# Editing a nanobody against a methyltransferase-type DNA binding domain

The target is a bacterial methylated-DNA-[protein]-cysteine S-methyltransferase DNA binding domain-containing protein: MSGPLYESIYRLVRQVPPGKVVTYGQVARVVGGCSARMVGFAMAALQEGMNVPWQRVINAKGRISPHGFGYGSALQKQLLEEEGIIFRPDGSIDFDVYGWLPAESFYREE

The starting binder is a 122-residue nanobody: QVQLVESGGGVVQPGRSLRLSCAASGFTISRRFLGWYRQAPGKQRELVASIDSDGGTINYADSVKGRFTISRDNSKNTMYLQMNSLKPEDTAVYYCATGTMDDDTEDFTMHWGQGTQVTVSS

In silico complex, binder last:
């Protein structure tokens, strides 16, 4: 069972809709009390059945994780493409098109 | 330079025990995600045990719960996996792992050891 901070990270990431992305830093700022690095740790700690759309968390440059949090970068890319994301030729994602702002409902509760 | 070195693997009969060690260098293992993963031939790598960074919470895959125990010794900067009641389906290469992040780019990189073979056969 994950600790309270990791659960807050997972709760936020579950709200990211298909075809949208957030950065590690964005997640950390909204959750509060954690760093972008801790968001990465939380993604790496995922177990089967947790239903967290980890593929939608990318870096500040618009790029996917090199190792897909242990699942592989090819899988992360495949999942995002299936959700309708089109990568630029250099492998980055256009945040103006695909970036997501956390919903006010998260702030309402925590 | 983050380095992880596994040891303690071997060939054992079903029902026996092994203790794996993961010696870490280039970072302190406290307050970090630490994981043991395994990969059997032709299968995807799976997380079998972990220590979360946010409070030291320990998690196990259902397939090993009650048989495997993850632990760490901060004075030796070493993580362990005690594997009891071993079964043939536990046969795999076992890897310890952690993550790092580049502060500027937010590149999150998993660091893996070289792996240690565990073979459970009669």
């Amino acid at each position: 069972m994950s600790g309270p901070l990791y659960e807050s990270i997972y709760r936020l990431v579950r709200q990211v809709p298909p075809g949208k992305v957030v950065t590690y830093g964005q997640v950390a700022r909204v959750v509060g009390g954690c760093s972008a690095r801790m968001v990465g740790f939380a993604m790496a700690a995922l177990q089967e059945g947790m239903n967290v759309p980890w593929q939608r968390v990318i870096n500040a440059k618009g790029r996917i994780s090199p190792h897909g949090f242990g699942y592989g970068s090819a899988l992360q890319k495949q999942l995002l493409e299936e959700e309708g994301i089109i990568f630029r030729p250099d492998g980055s994602i256009d945040f103006d098109v695909y970036g997501w702002l956390p919903a006010e409902s998260f702030y309402r509760e925590e | 330079q983050v380095q992880l070195v596994e040891s303690g693997g071997g060939v054992v009969q079903p029902g026996r025990s092994l203790r794996l060690s993961c010696a870490a260098s280039g970072f302190t293992i406290s307050r970090r995600f630490l994981g043991w993963y395994r990969q059997a031939p032709g299968k995807q790598r799976e997380l079998v045990a972990s220590i979360d960074s946010d409070g030291g919470t320990i998690n196990y895959a259902d397939s090993v719960k009650g048989r495997f125990t993850i632990s760490r010794d901060n004075s030796k900067n070493t993580m362990y996996l005690q594997m009891n009641s071993l079964k043939p389906e536990d046969t795999a290469v076992y890897y310890c792992a952690t993550g790092t992040m580049d502060d500027d780019t937010e590149d999150f990189t998993m660091h893996w050891g070289q792996g240690t073979q565990v073979t459970v056969s009669s």

Numbering is sequential along each chain and follows no antibody scheme. The site includes helical target residues Y24, R37, G40, F41, A44 and A45, and a loop carrying N59, A60 and K61. At the start, the binder's CDR3 spans both regions, while CDR1, CDR2 and the framework meet the helical surface.

All structures and outcomes here are computed, and none has been checked by experiment. The steps form a ranked series of variants, each made from the running best and compared with it.

## Step 1: D54R

Binder D54, in CDR2, has no steady contact with the target. Arginine here is computed to be unfavorable, so the start remains the running best. The variant cannot be placed reliably on the target, which leaves the cause unclear.

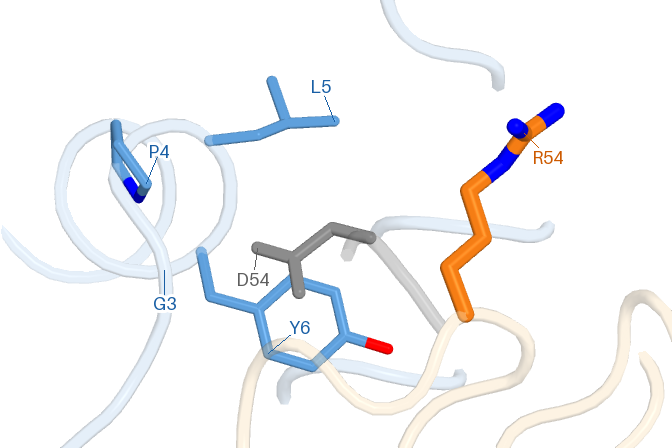
D54R near target L5 and Y6, with the old side chain gray, the new one orange and target residues blue. Throughout, dashed lines are the polar contacts of just the one model drawn; the text goes by what most predictions agree on, which may be fewer bonds.

## Step 2: F33V

In CDR1, F33 rests against target F41, A44 and A45. Valine scores above phenylalanine and is carried forward. V33 meets target R37, M38 and F41, while the framework gains packing: binder Y37 against target A45, and binder Q44 against target Q47 and E48. The smaller side chain probably lets the nanobody settle differently along the helix.

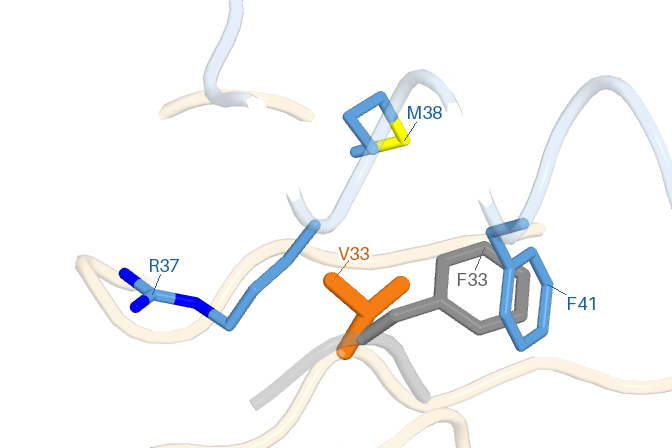
F33V with target R37, M38 and F41.

## Step 3: G55P

G55 in CDR2 makes no lasting target contact. The predicted effect of proline is positive, and this variant becomes the running best. P55 lies against target C34, and hydrogen bonds appear from the binder's D54 backbone to target R37 and from binder T57 to the target's G33 backbone. Proline restricts backbone motion and may hold the loop in a suitable shape.

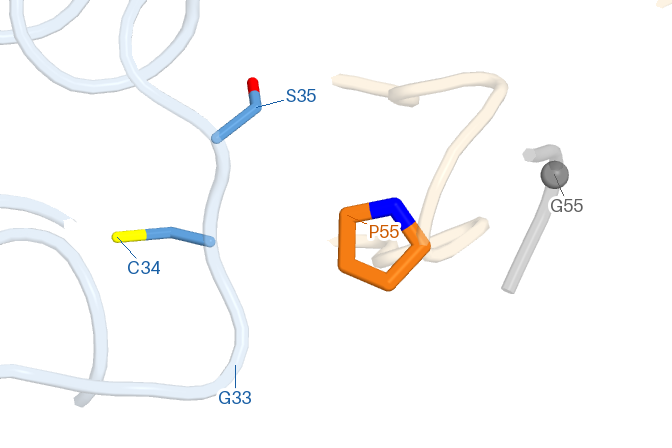
G55P beside target G33, C34 and S35.

## Step 4: A97Y

A97, at the base of CDR3, only grazes target F41. Tyrosine is predicted to be harmful and is not kept. It reaches F41, but binder Y37 loses its contact with that ring, and binder S53 and T57 lose hydrogen bonds. The added bulk seems to displace other parts of the interface.

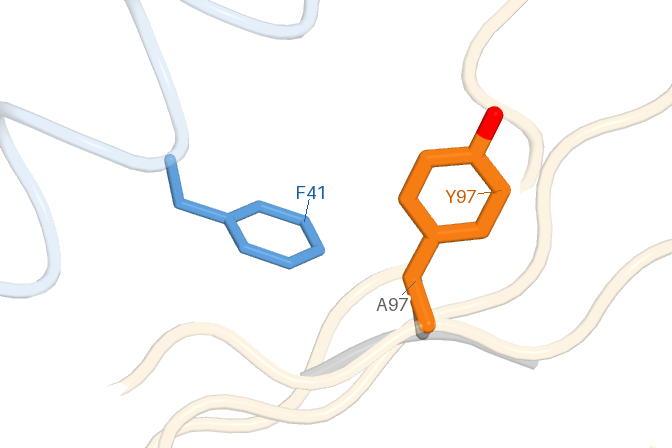
A97Y next to target F41.

## Step 5: F108L

The ring of CDR3 residue F108 sits among target Y24, R37, G40, F41 and F69. The leucine variant scores far below the running best. L108 retains only the G40 contact, suggesting that a smaller aliphatic group cannot span this aromatic-lined patch.

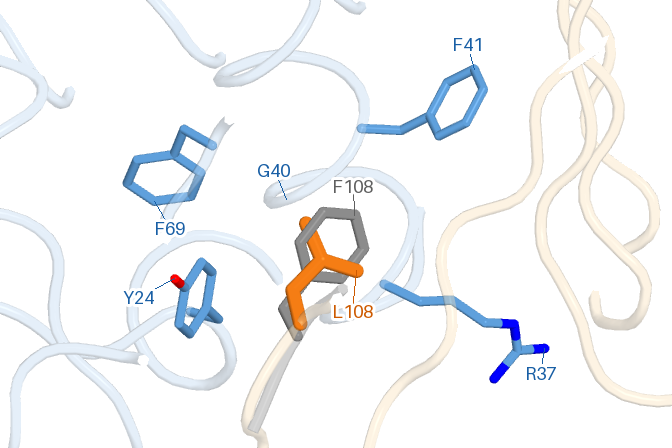
F108L among target Y24, R37, G40, F41 and F69.

## Step 6: D54Y

Binder D54 now hydrogen-bonds to target R37 through its backbone. Tyrosine is predicted to be harmless but brings no gain, so aspartate stays. Y54 leans on target S35 in place of that bond, and binder T57 loses its bond to target G33. The new packing may roughly offset the losses.

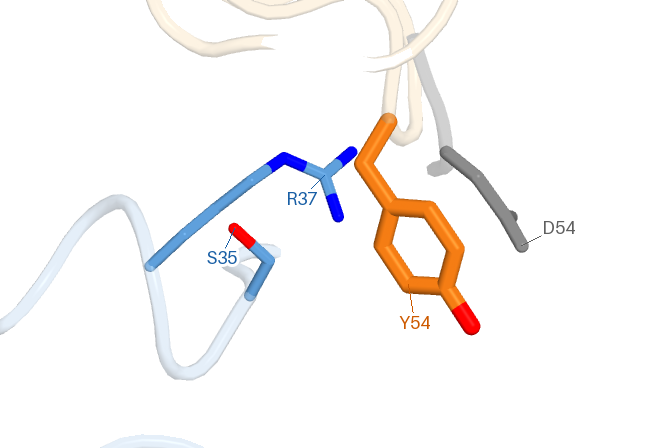
D54Y with target S35 and R37.

## Step 7: F108Y

This edit adds a hydroxyl to the binder ring that touches target Y24, R37, G40, F41 and F69. It is predicted to destabilize the complex and is dropped. Y108 keeps target R37, G40 and F41 and hydrogen-bonds to the F41 backbone, but loses Y24 and F69. Accommodating the hydroxyl may draw the ring away from those aromatic partners.

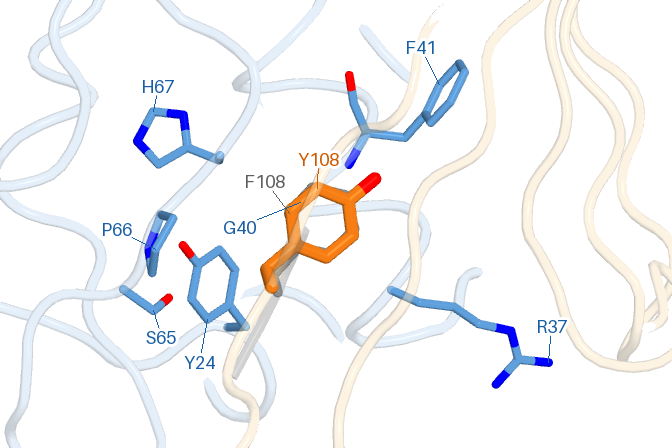
F108Y with target Y24, R37, G40 and F41.

## Step 8: E106H

E106 in CDR3 hydrogen-bonds to the target backbone at Y24, G25 and A60, and lies against Y24, N59 and A60. Histidine scores about level with it, and glutamate stays. H106 lacks those bonds but touches target N59, A60 and K61. Binder T105 loses its hold on that loop, while the binder's D104 backbone gains a possibly compensating bond to target K61.

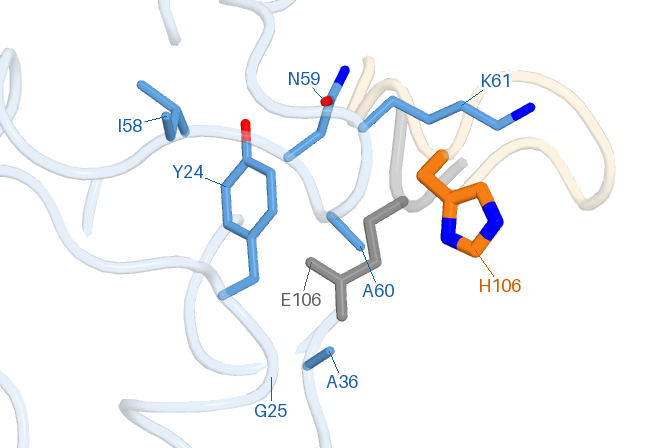
E106H near target Y24, G25, N59, A60 and K61.

## Step 9: F108I

A branched aliphatic side chain replaces the binder ring that contacts target Y24, R37, G40, F41 and F69. The predicted effect is strongly negative, so F108 remains. I108 touches target Y24, G40 and F69, and its backbone bonds to target S65, but it misses R37 and F41. New contacts elsewhere apparently cannot replace the ring's broad face.

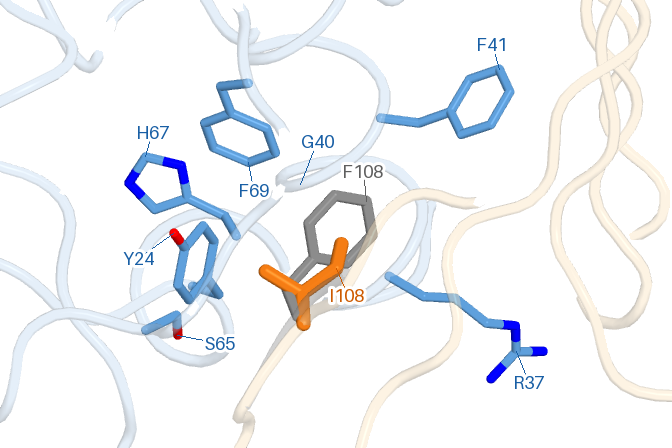
F108I among target Y24, R37, G40, F41 and F69.

## Step 10: E106G

Glycine removes the binder side chain that bonds to the target backbone at Y24, G25 and A60. The edit is computed to be about neutral and is not adopted. G106 only brushes target Y24 and N59. Binder T105 again loses its loop contacts as D104 bonds to target K61. Glutamate's bonds may be worth little more than the cost of removing its charge from water.

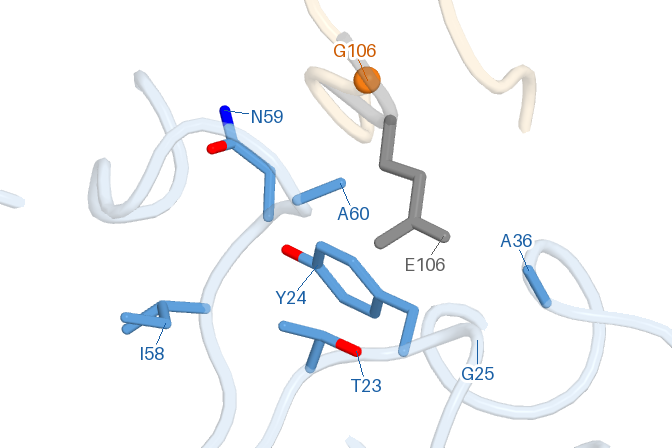
E106G near target Y24, G25, N59 and A60.

## Step 11: T57I

T57 in CDR2 hydrogen-bonds to the backbone of target G33. Isoleucine makes little predicted difference, and the running best stands. I57 rests against target G33 and M38, while binder R45 and S53 lose hydrogen bonds. This looks like an even exchange of polar contacts for nonpolar ones.

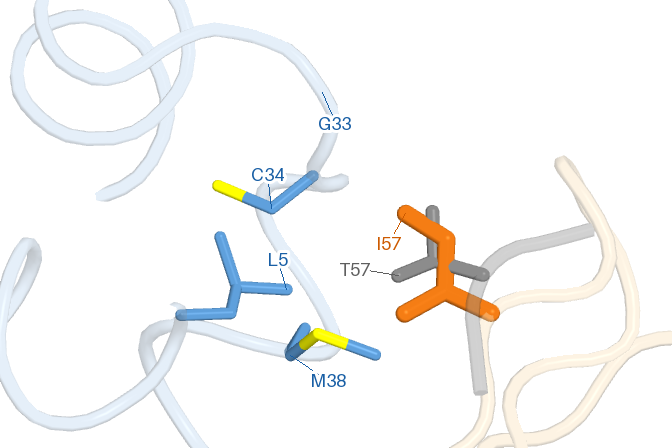
T57I beside target G33, C34 and M38.

## Step 12: A97F

Binder A97, in marginal contact with target F41, becomes phenylalanine. The edit is computed to be highly unfavorable and is discarded. F97 meets F41, but binder D54 and T57 lose their hydrogen bonds. Both aromatic replacements fare poorly, which points to bulk as the problem, although the contacts do not explain why phenylalanine costs more.

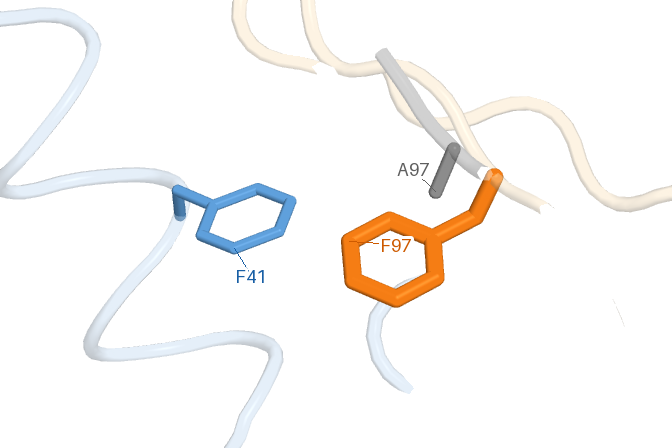
A97F next to target F41.

## Step 13: G99M

G99 in CDR3 lies just within reach of target F41. Methionine scores below glycine and is not kept. M99 contacts target R37, G40 and F41, exactly the partners that binder F108 loses as it shifts toward target S65 and G68. The two side chains probably compete for one space.

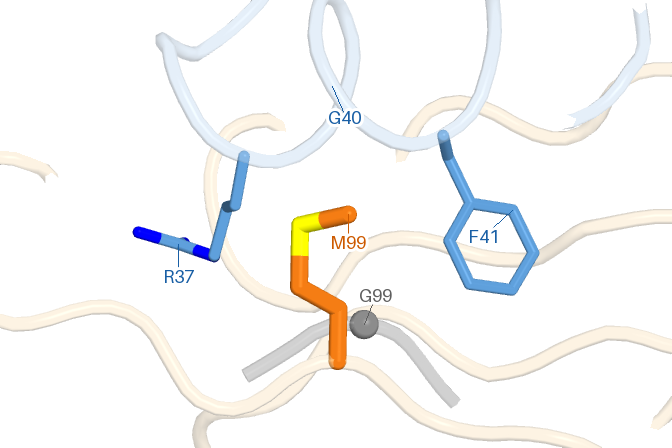
G99M with target R37, G40 and F41.

## Step 14: D52K

In the running best, CDR2 residue D52 forms a salt bridge with target R37, hydrogen-bonds to S35 and touches M38. Lysine is predicted to be very harmful, so aspartate stays. No dependable arrangement of the complex emerges. A likely cause is that reversing the charge turns attraction to R37 into repulsion.

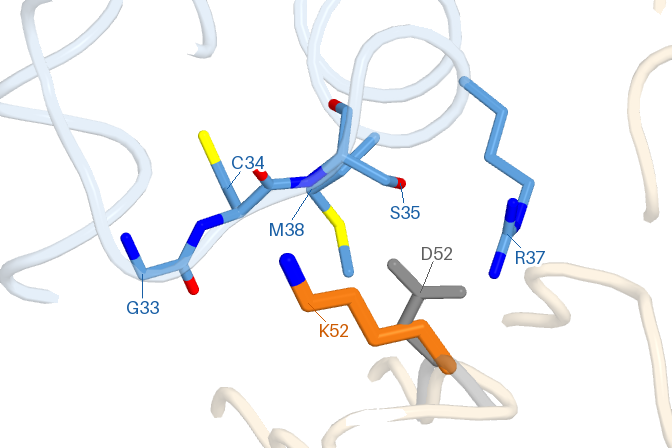
D52K near target S35, R37 and M38.

## Step 15: D107T

D107 in CDR3 hydrogen-bonds to target N59. The threonine variant scores about the same and is not carried forward. T107 preserves the bond and adds contact with target P66, so a neutral polar group appears sufficient.

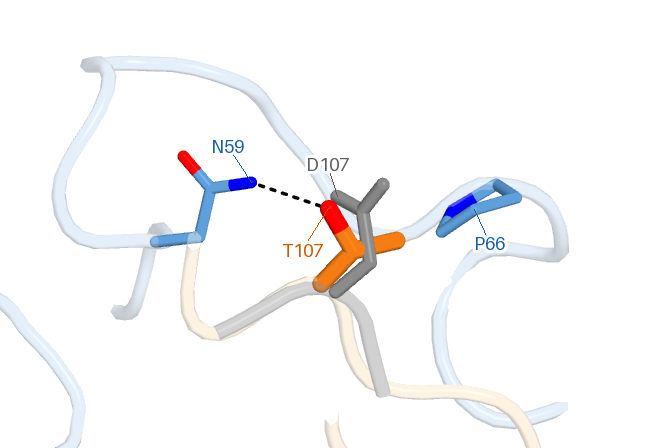
D107T with target N59 and P66.

## Step 16: R32A

R32 in CDR1 makes only glancing contact with target R37. Alanine is predicted to stabilize the complex and enters the running best. A32 also just skims R37, and binder T57 loses its bond to target G33, so the contacts do not explain the gain. Removing a positive charge near R37 may relieve repulsion.

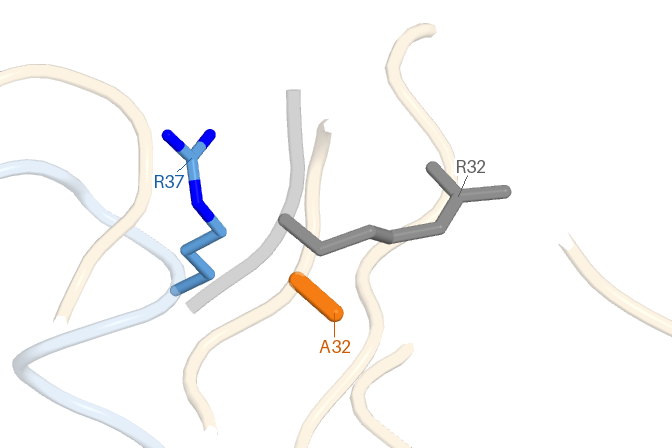
R32A beside target R37.

## Step 17: T28S

T28 in CDR1 has no persistent partner on the target. The predicted effect of serine is negligible, and threonine stays. S28 finds no partner either, so the missing methyl group probably matters little to the interface.

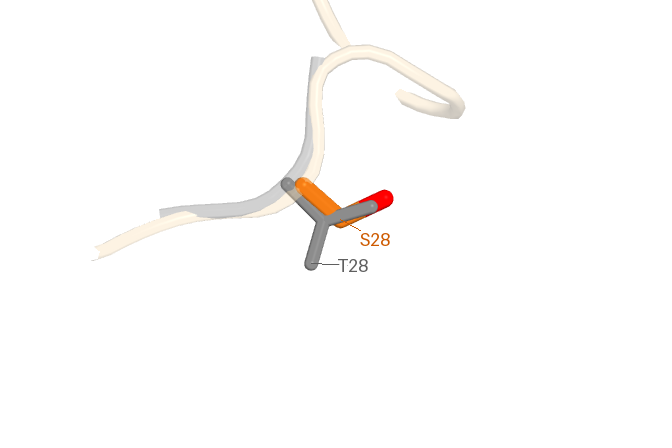
T28S, with no target residue close enough to be drawn.

## Step 18: G35I

G35 in CDR1 scarcely reaches target F41. Isoleucine is predicted to destabilize the complex greatly and is rejected. I35 presses against F41, while binder Y37 loses target A45 and binder Q44 loses target E48. The added side chain may wedge the framework away from the target.

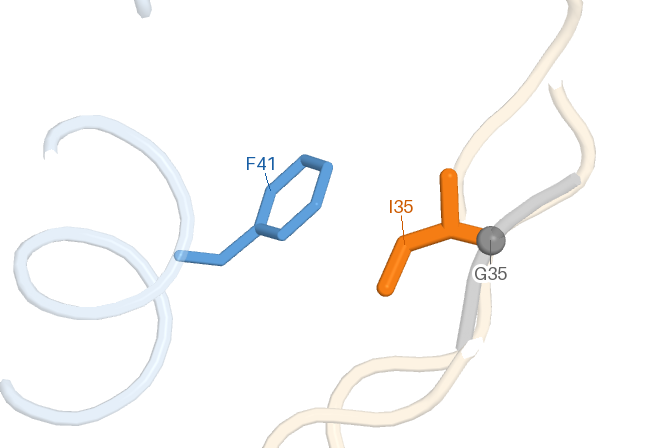
G35I next to target F41.

## The overall best design

The best variant carries R32A+F33V+G55P. It scores far above the start, and its interface is predicted with confidence.

Its sequence is: QVQLVESGGGVVQPGRSLRLSCAASGFTISRAVLGWYRQAPGKQRELVASIDSDPGTINYADSVKGRFTISRDNSKNTMYLQMNSLKPEDTAVYYCATGTMDDDTEDFTMHWGQGTQVTVSS

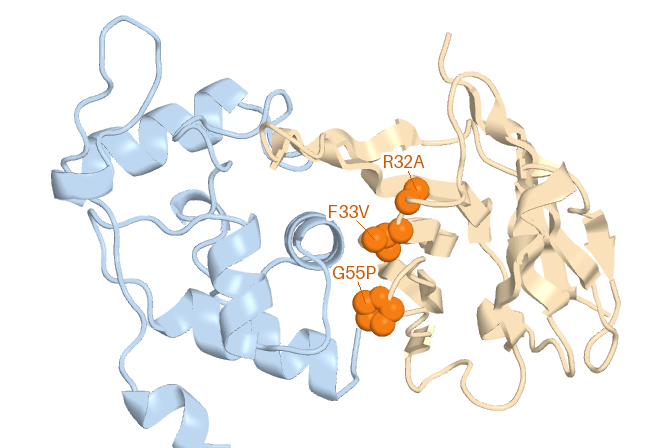
The final complex, with the target pale blue, the binder pale orange and the side chains of R32A+F33V+G55P as orange spheres.

## What this target wants from a binder

The predictions favor phenylalanine at binder position 108, spanning target Y24, R37, G40, F41 and F69. Tyrosine does worse there, and leucine and isoleucine far worse. Around target R37, they favor an acidic residue at binder position 52 and a small neutral one at 32, which suggests avoiding positive charge nearby. Compact valine is preferred at binder position 33, and rigid proline at 55.

Target F41 appears to need room, so binder positions 35, 97 and 99 are best kept as glycine, alanine and glycine. Every larger residue tried there gains contact with that ring at the expense of contacts elsewhere. Framework residues Y37, Q44, R45 and L47 also form part of the modelled interface, though no edit tests them directly.

Binder positions 28, 57, 106 and 107 tolerate the replacements tried, even when hydrogen bonds disappear. The predictions give priority to keeping the F108 ring, complementing the charge of target R37 and avoiding crowding around target F41.